# A nanobody against a RICIN domain-containing protein

The target was a RICIN domain-containing protein from Bifidobacterium adolescentis.

Target sequence: MSGQTDRDVLDALAKKHRSDLADGTYVVASALDGGKVLDVSNGSHDNGANVQLWTSNGTTAQKWMMSHDKKGYVTLTNTGSGKPMDVRYGEAHEGTSIQQWDSNGTRSQKWIAIQDGSSYKFVSALNSSLVLDVRYGETTNGTNVQLWTSNNSKAQQWTFFPSPAMH

Starting nanobody, numbered sequentially rather than by an antibody scheme: EVQLVESGGGLVQPGGSLRLSCAASGGIIPYTVSGWFRQAPGKEREFVAAIRWTRYTVAYADSVKGRFTISADNSKNTAYLQMNSLKPEDTAVYYCAKKKGNRKWDWGQGTLVTVSS

Here is the predicted structure of the unmutated complex.
Amino acid sequence: MSGQTDRDVLDALAKKHRSDLADGTYVVASALDGGKVLDVSNGSHDNGANVQLWTSNGTTAQKWMMSHDKKGYVTLTNTGSGKPMDVRYGEAHEGTSIQQWDSNGTRSQKWIAIQDGSSYKFVSALNSSLVLDVRYGETTNGTNVQLWTSNNSKAQQWTFFPSPAMH
Amino acid sequence: EVQLVESGGGLVQPGGSLRLSCAASGGIIPYTVSGWFRQAPGKEREFVAAIRWTRYTVAYADSVKGRFTISADNSKNTAYLQMNSLKPEDTAVYYCAKKKGNRKWDWGQGTLVTVSS
Repeated sequence: MSGQTDRDVLDALAKKHRSDLADGTYVVASALDGGKVLDVSNGSHDNGANVQLWTSNGTTAQKWMMSHDKKGYVTLTNTGSGKPMDVRYGEAHEGTSIQQWDSNGTRSQKWIAIQDGSSYKFVSALNSSLVLDVRYGETTNGTNVQLWTSNNSKAQQWTFFPSPAMH
Repeated sequence: EVQLVESGGGLVQPGGSLRLSCAASGGIIPYTVSGWFRQAPGKEREFVAAIRWTRYTVAYADSVKGRFTISADNSKNTAYLQMNSLKPEDTAVYYCAKKKGNRKWDWGQGTLVTVSS
């Protein structure tokens, strides 16, 4: 019952916000520091590789293909590995780290992009209150990215810079 | 355990309006999402409306969009549902639900809305 309650709310939000951010390939920067972007650690192609904050460097480890499903949920697929951004073990709680993992169609790999001015908040499809967050609001290289309860901080705001494929 | 108490239900003619309220007892609670659900006799409970506080946004079921307005006053831990242009199909028990932080939903006991001539 409570899980269905949250899914109903998430589905309504996904539908409402499906046009907030267009499909495309992006570099995704933290609002805390526009030079720091979502990055697959060490450029790994492996399942379970961590997603972190790192200085923008133009590599495919930092480029994410975004697409919507029919309900309006988005997936963010790393262009280097072909793997979507994924909530580790499907664990919808504060502090859960973000990884890349083979596409599996689960809510662990789905998000709602909600526009907030020129930036976006990413709500996990696992829990209507949990969003993509920079741990402790730090911007040093290697800073962990996690799920955290939604608040109004810049640690939870993301700017999308188009990065079309070059070939 | 927090108790949610709905009020404002009743009997109303088609085309009429009602305002539902949902207050939380037990002190100040940092709810992140508030919602309304309804259940007509012989039907499953269905989503009506939700309001999200951090990055403020509201969402509605298609059947009520344009007629119902959800709002909330977090300083009073109270959510509201303004129901206009009511139809017989809106007859149901209306339930308030609120999510504390990122945890499970708290539910009220429901308030009956009957739309009949």

All structures and outcomes were computed rather than measured, each effect coming from a comparison of predicted interfaces.

## The loops facing target Asp6, Ser129 and Ser150

Round 1 combined T32I, T54G and K99I, which pushed predicted binding far below the baseline, the best design so far. In the binder's CDR3, Lys99 had formed a salt bridge with target Asp6 and hydrogen bonds to Asn127 and Ser128; isoleucine only grazed them. In CDR1, Ile32 packed more widely but lost the hydrogen bond to target Ser129, while Gly54 in CDR2 let go of target Ser150 and Asn151. Extra packing apparently could not replace these polar contacts.

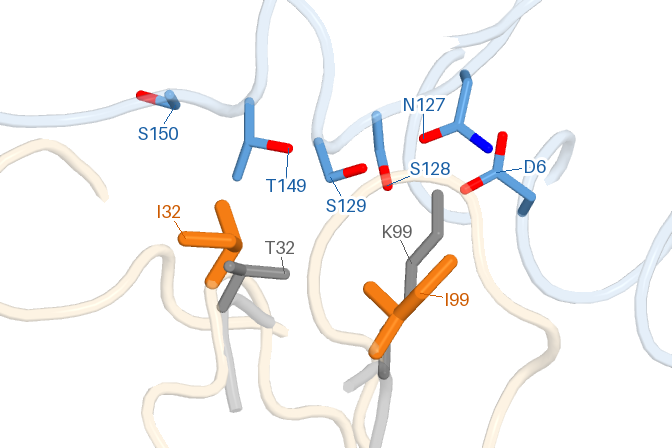
K99I and T32I near target Asp6, Asn127 to Ser129, Thr149 and Ser150, with old side chains gray, new ones orange and target residues blue. In every panel, a dashed line is a polar contact in that particular model; the description keeps to bonds found in a majority of the models.

Round 2 paired G101L with W105A in CDR3, and the modelled grip loosened greatly. Binder Trp105 had rested against target Thr5, Asp6 and Val9 and hydrogen-bonded to Asp6, while the backbone of binder Gly101 had bonded to target Ser129. The variant could not be placed reliably, though alanine seemed too small to cover the helix as the indole ring had.

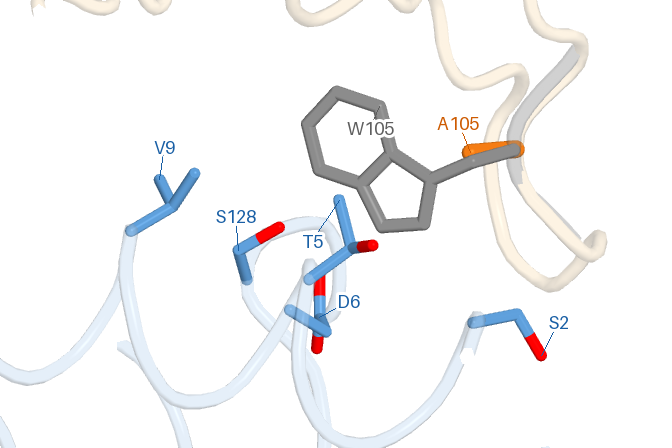
W105A, overlaid on the baseline pose, near target Thr5, Asp6 and Val9.

In round 3, the T32I, T54G and R55L mutant looked like a large step backward in the prediction. Binder Leu55 kept arginine's packing against target Ile114, Asp116 and Lys121, but not its hydrogen bond to the Gln115 backbone. As in round 1, removing both threonines cost the bonds to target Ser129 and Ser150, a possible shared cause.

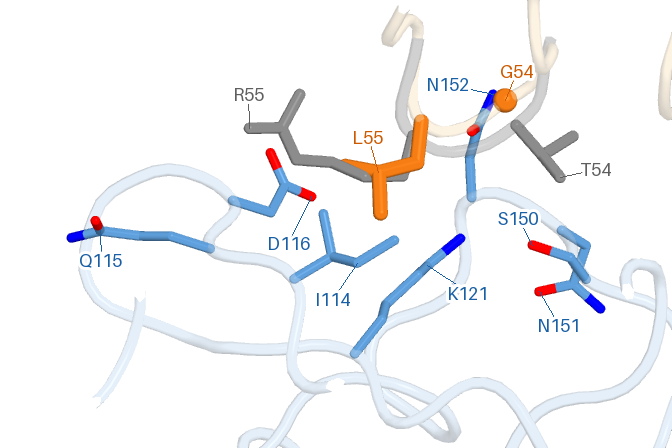
R55L and T54G near target Ile114 to Asp116, Lys121 and Ser150 to Asn152.

With T54L, R55N and A59Y included in round 4, the binder was expected to fall far short of the baseline. Binder Tyr59 reached along a target helix to Lys16 and His17, gaining a hydrogen bond to the histidine as binder Thr57 lost its own. Elsewhere in CDR2, Asn55 found no lasting partner, and positions 52 and 54 no longer hydrogen-bonded to target Ser150. The losses probably outweighed the tyrosine's reach.

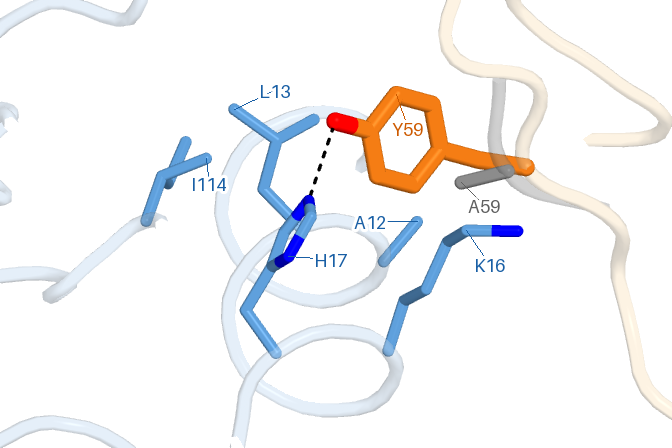
A59Y beside target Ala12, Leu13, Lys16 and His17.

Predicted affinity following T54G and K99I, in round 5, turned out far lower. No dependable binding arrangement emerged. Because binder Thr32 was intact this time, replacing the side chains that had engaged target Ser150 and Asp6 was enough for a large loss, although their shares could not be separated.

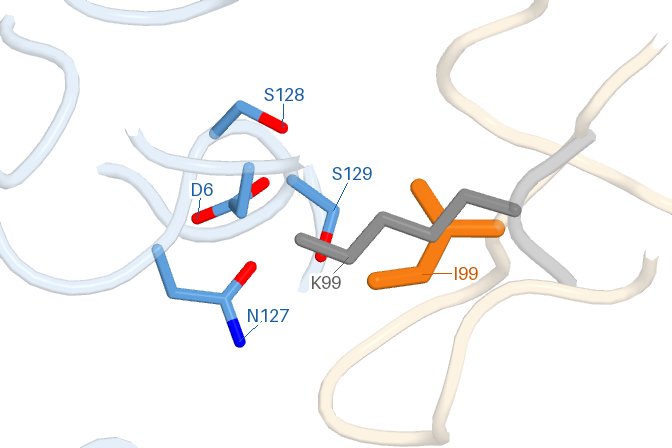
K99I near target Asp6, Asn127, Ser128 and Ser129.

For T54S, V58L and K99S in round 6, the computed verdict was much weaker binding. The variant's position on the target was uncertain. Binder Val58 had bonded to target Lys16 through its backbone, which leucine could also do, and Ser54 retained a hydroxyl. Suspicion therefore fell on binder Ser99, which was polar but lacked lysine's length and charge.

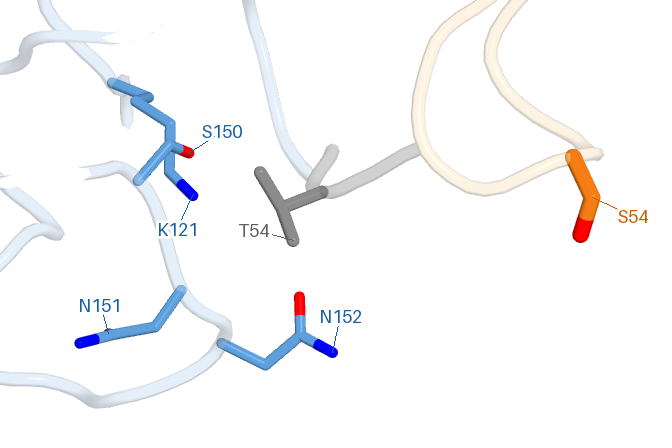
T54S, overlaid on the baseline pose, near target Lys121 and Ser150 to Asn152.

Round 7 brought A59L, N102D and W105T, which drove predicted binding steeply downward. The new contacts could not be established. Binder Ala59 had sat against target Ala12 and Leu13, and binder Asn102 had hydrogen-bonded to target Glu94, Asn127 and Thr149. Any of the swaps could have mattered, but the removal of binder Trp105 echoed round 2.

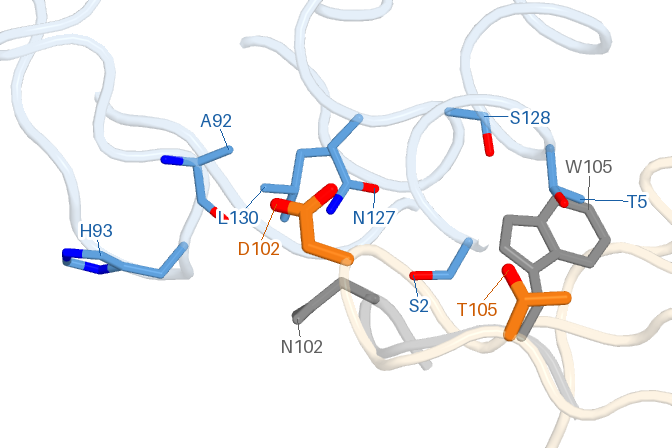
N102D and W105T, overlaid on the baseline pose, near target Ser2, Thr5, Asn127 and Leu130.

## The surface around target Leu13 and Val123, and its polar borders

Round 8 introduced R52F, R55L and R103A, and the modelled grip tightened greatly. In CDR2, Phe52 gave up arginine's hydrogen bonds to target Ser128 and Ser150 and lay against Val9 as well as Leu13. Binder Leu55 settled on target Ile114 and Val123. Nearby, binder Thr54 gained a backbone bond to target Ser150, and binder Tyr56 engaged target Asn152.

Nonpolar side chains plausibly suited this hydrophobic surface better than arginines, whose charges are costly to bury. No single swap could be credited: R55L had also been part of round 3's loss, and binder position 103 had no stable contact before or after. All three were carried forward as the new baseline.

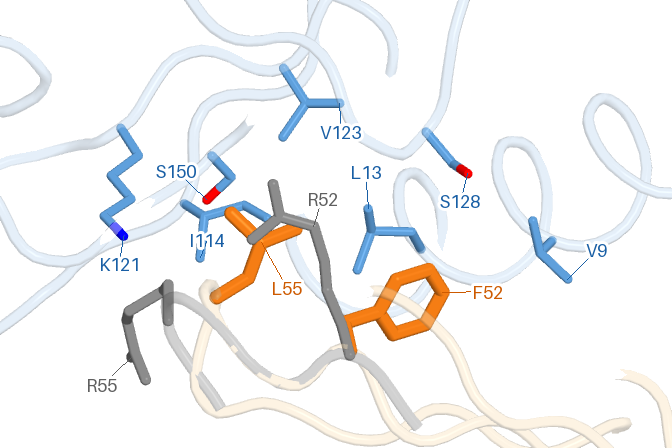
R55L and R52F among target Val9, Leu13, Ile114, Val123 and Ser150.

In round 9, the V58T and K99I mutant looked like a step backward in predicted binding. Binder Thr58 added a hydrogen bond to target Lys16, but binder Ile99 forfeited the salt bridge to target Asp6 and the bonds to Asn127, Ser128 and Ser129. Lysine had linked a target helix and loop, a role the added bond apparently could not offset.

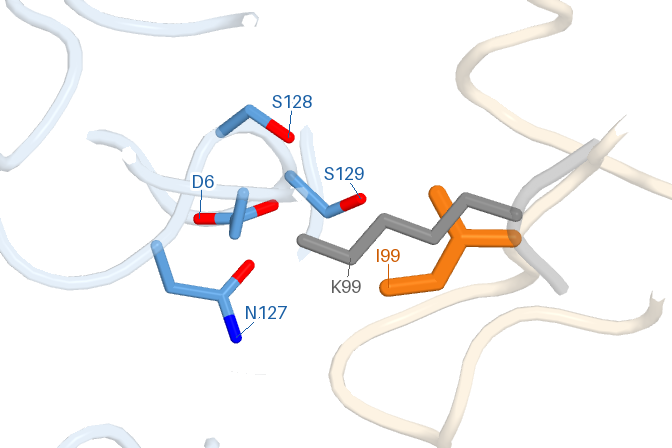
K99I beside target Asp6 and Asn127 to Ser129.

With L55F, G101K and N102D in round 10, the binder was predicted to track the baseline closely, and the swaps were not kept. Binder Phe55 spread beyond target Ile114 and Val123 to Leu13, Lys121, Val131 and Ser150. Meanwhile, binder Thr54 lost its bonds to target Ser150, Lys101 in CDR3 only brushed target Thr149, and binder Asp102 disengaged. Gains and losses may have cancelled, and the contacts of binder Asn102 seemed dispensable here.

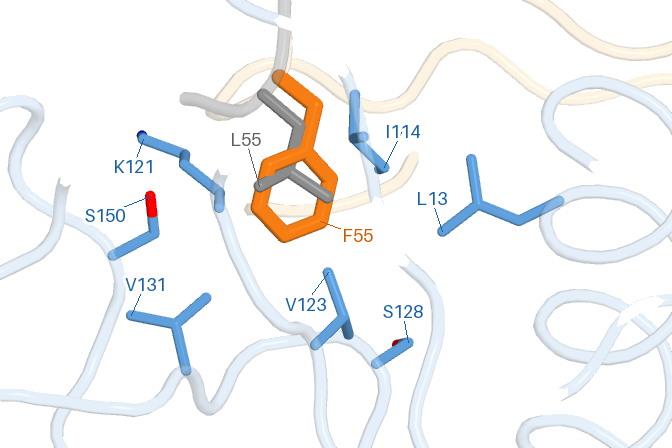
L55F among target Leu13, Ile114, Lys121, Val123, Val131 and Ser150.

Computed affinity after round 11's L55M and W105E came out far lower. Binder Met55 touched target Lys121 and Val123 but left Ile114. Binder Glu105 retained only the contact with target Ser2, abandoning Thr5, Asp6 and Val9. Trading a broad ring for a negative charge near an aspartate was the likelier problem.

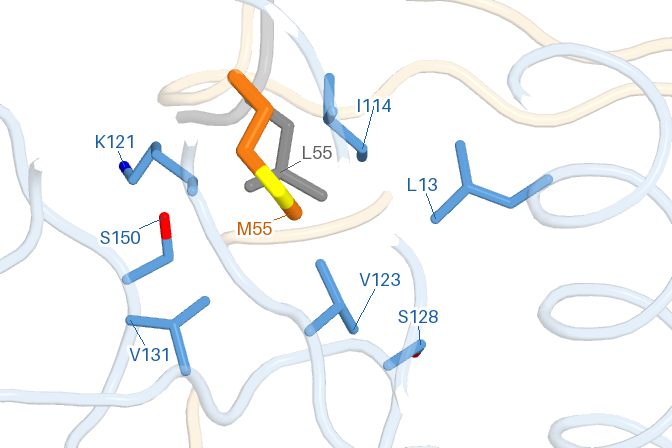
L55M near target Ile114, Lys121 and Val123.

Round 12 tried T32Q and L55W, and the predicted grip loosened sharply. Binder Trp55 covered much the same surface as phenylalanine had, while binder Thr54 lost backbone bonds with target Lys121 and Ser150. Binder Gln32 exchanged the hydrogen bond to target Ser129 for one to the Ser150 backbone. That exchange or tryptophan's bulk may have hurt, but the contacts did not clearly explain the gap from round 10.

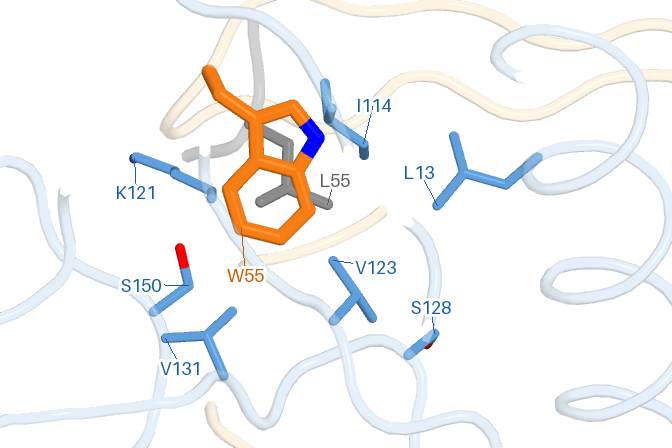
L55W among target Ile114, Lys121, Val123, Val131 and Ser150.

In round 13, the T54R and Y56G mutant looked like a wash in the prediction, so the baseline stood. Binder Arg54 still packed against target Ser150 and kept backbone-mediated bonds with it and Lys121, while binder Gly56 lost hold of target Asn152. Neither the threonine hydroxyl nor the tyrosine ring appeared essential in this combination.

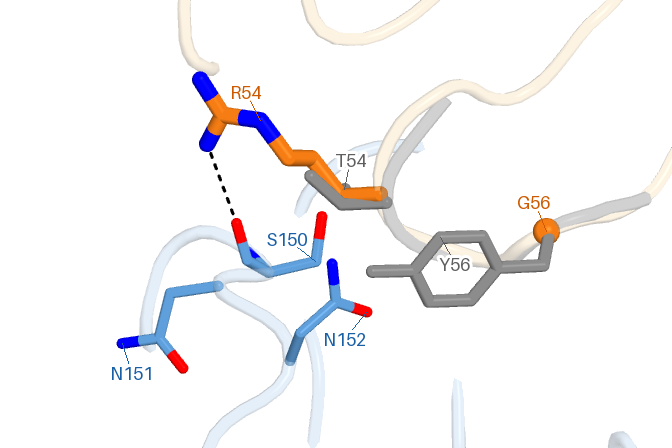
T54R and Y56G beside target Ser150, Asn151 and Asn152.

## The target helices and neighbouring loops

Round 14's swaps, F52M and G101A, pushed predicted binding downward. Binder Met52 kept target Leu13 but no longer reached Val9, suggesting that a flat ring spanned the pair better than a flexible chain. Binder Ala101 may also have contributed: its backbone bond moved from target Ser129 to Asn127, and binder Asn102 lost contacts with target Asn127 and Leu130.

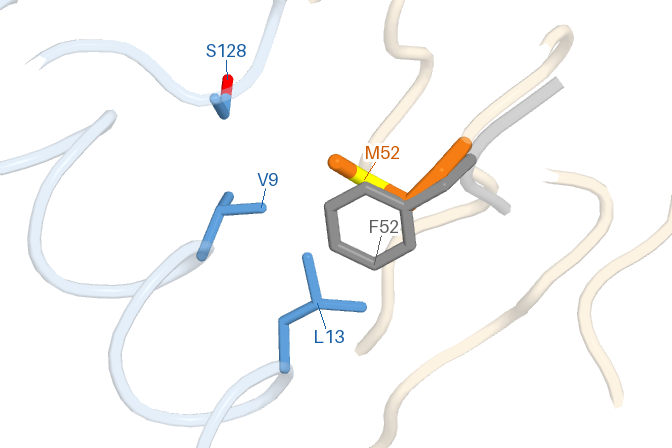
F52M near target Val9, Leu13 and Ser128.

Round 15 combined T57D with G101R, and the modelled grip tightened. In CDR2, Asp57 turned threonine's hydrogen bond with target Lys16 into a salt bridge, kept a bond to His17 and packed against Leu13. In CDR3, Arg101 replaced glycine's backbone bond to target Ser129 with a salt bridge to Glu94, which lysine had not formed in round 10. Matching charges at two separate sites probably explained the gain, though neither swap was tested alone. Both joined the baseline.

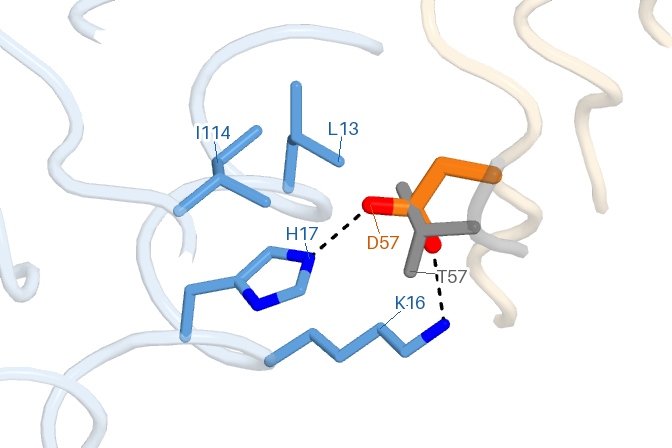
T57D beside target Leu13, Lys16 and His17.

In round 16, the Y56T and W105N mutant looked like a major setback for predicted binding. Binder Asn105 contacted target Met1 instead of covering Ser2, Thr5, Asp6 and Val9, and binder Thr56 scarcely reached target Asn152. Since removing the tyrosine had been tolerated in round 13, the missing tryptophan was the more probable cause.

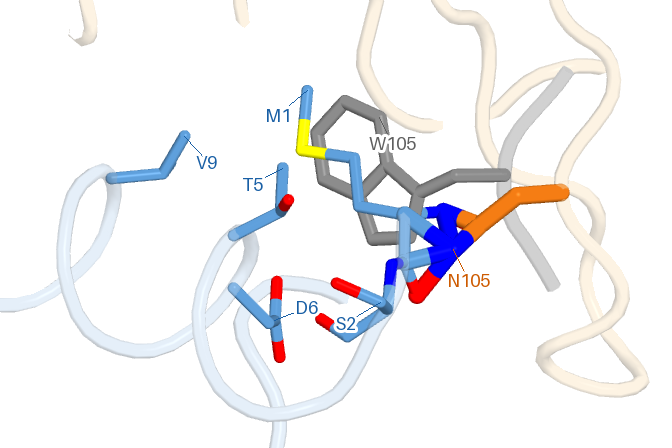
W105N near target Met1, Ser2, Thr5, Asp6 and Val9.

Carrying Y56G and K99I in round 17, the binder was expected to underperform the baseline. Binder Gly56 left target Asn152, and binder Ile99 could offer neither a charge to target Asp6 nor side-chain hydrogen bonds to Asn127, Ser128 and Ser129. Comparison with round 13 again pointed away from the tyrosine, this time toward the lysine.

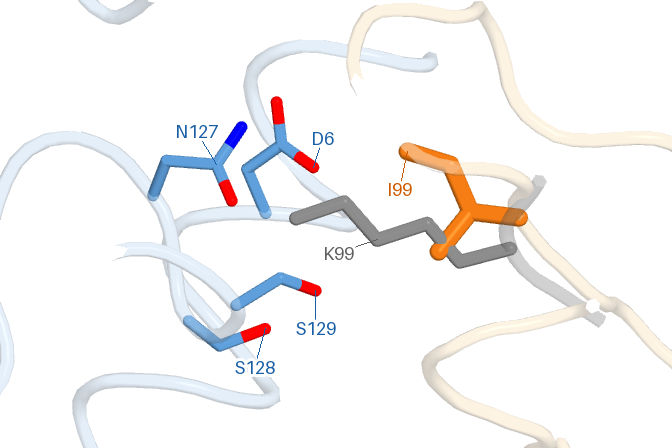
K99I with target Asp6, Asn127, Ser128 and Ser129.

Predicted affinity following T54G and K99I in round 18 turned out lower. Binder Gly54 merely skimmed target Ser150, where threonine had packed and hydrogen-bonded, and the polar network of binder Lys99 vanished again. The same pair had cost more in round 5, perhaps because the contacts acquired since then now helped hold the binder in place.

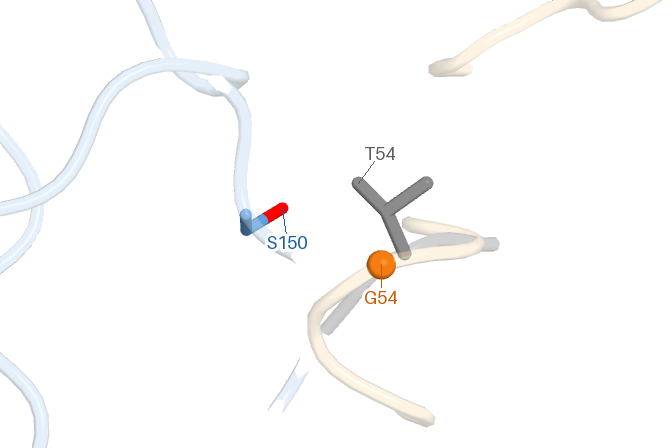
T54G beside target Ser150.

## The whole interface

The best design was the round 15 baseline, carrying R52F, R55L, T57D, G101R and R103A. It was predicted to bind far better than the starting nanobody, and its interface was modelled with confidence.

Final sequence: EVQLVESGGGLVQPGGSLRLSCAASGGIIPYTVSGWFRQAPGKEREFVAAIFWTLYDVAYADSVKGRFTISADNSKNTAYLQMNSLKPEDTAVYYCAKKKRNAKWDWGQGTLVTVSS

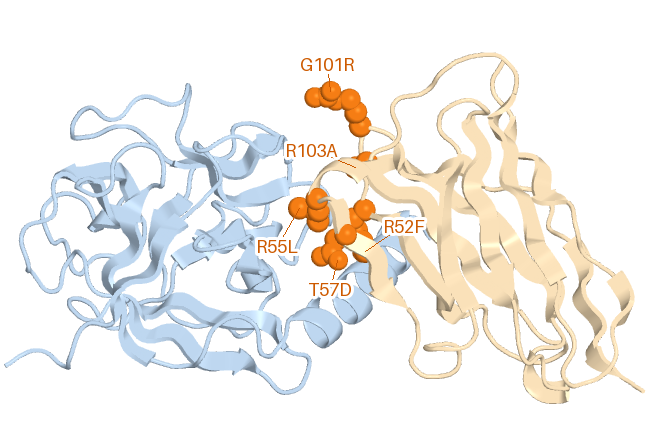
The final complex, with the target pale blue, the binder pale orange and the side chains changed from the start as orange spheres.

The predictions favored two anchors in the binder's CDR3: the broad aromatic Trp105 over target Thr5, Asp6 and Val9, and the long, positive Lys99 between target Asp6 and the Asn127 to Ser129 loop. Every variant that replaced either fared worse, though always alongside other swaps. With the same caveat, the small, polar binder Thr32 was preferred opposite target Ser129.

In CDR2, they favored an aromatic ring at 52 against target Val9 and Leu13, and a hydrophobic residue at 55 against target Val123, with leucine retained and phenylalanine tolerated. Binder position 54 did best with threonine or arginine, both able to pack and hydrogen-bond at target Ser150. Complementary charges completed the pattern, with binder Asp57 facing target Lys16 and binder Arg101 facing target Glu94.

The predictions argued against smaller or acidic residues at binder position 105, uncharged ones at 99 and glycine at 54. They also gave no reward to variants that widened their packing at 32, 55 or 59 while shedding nearby hydrogen bonds.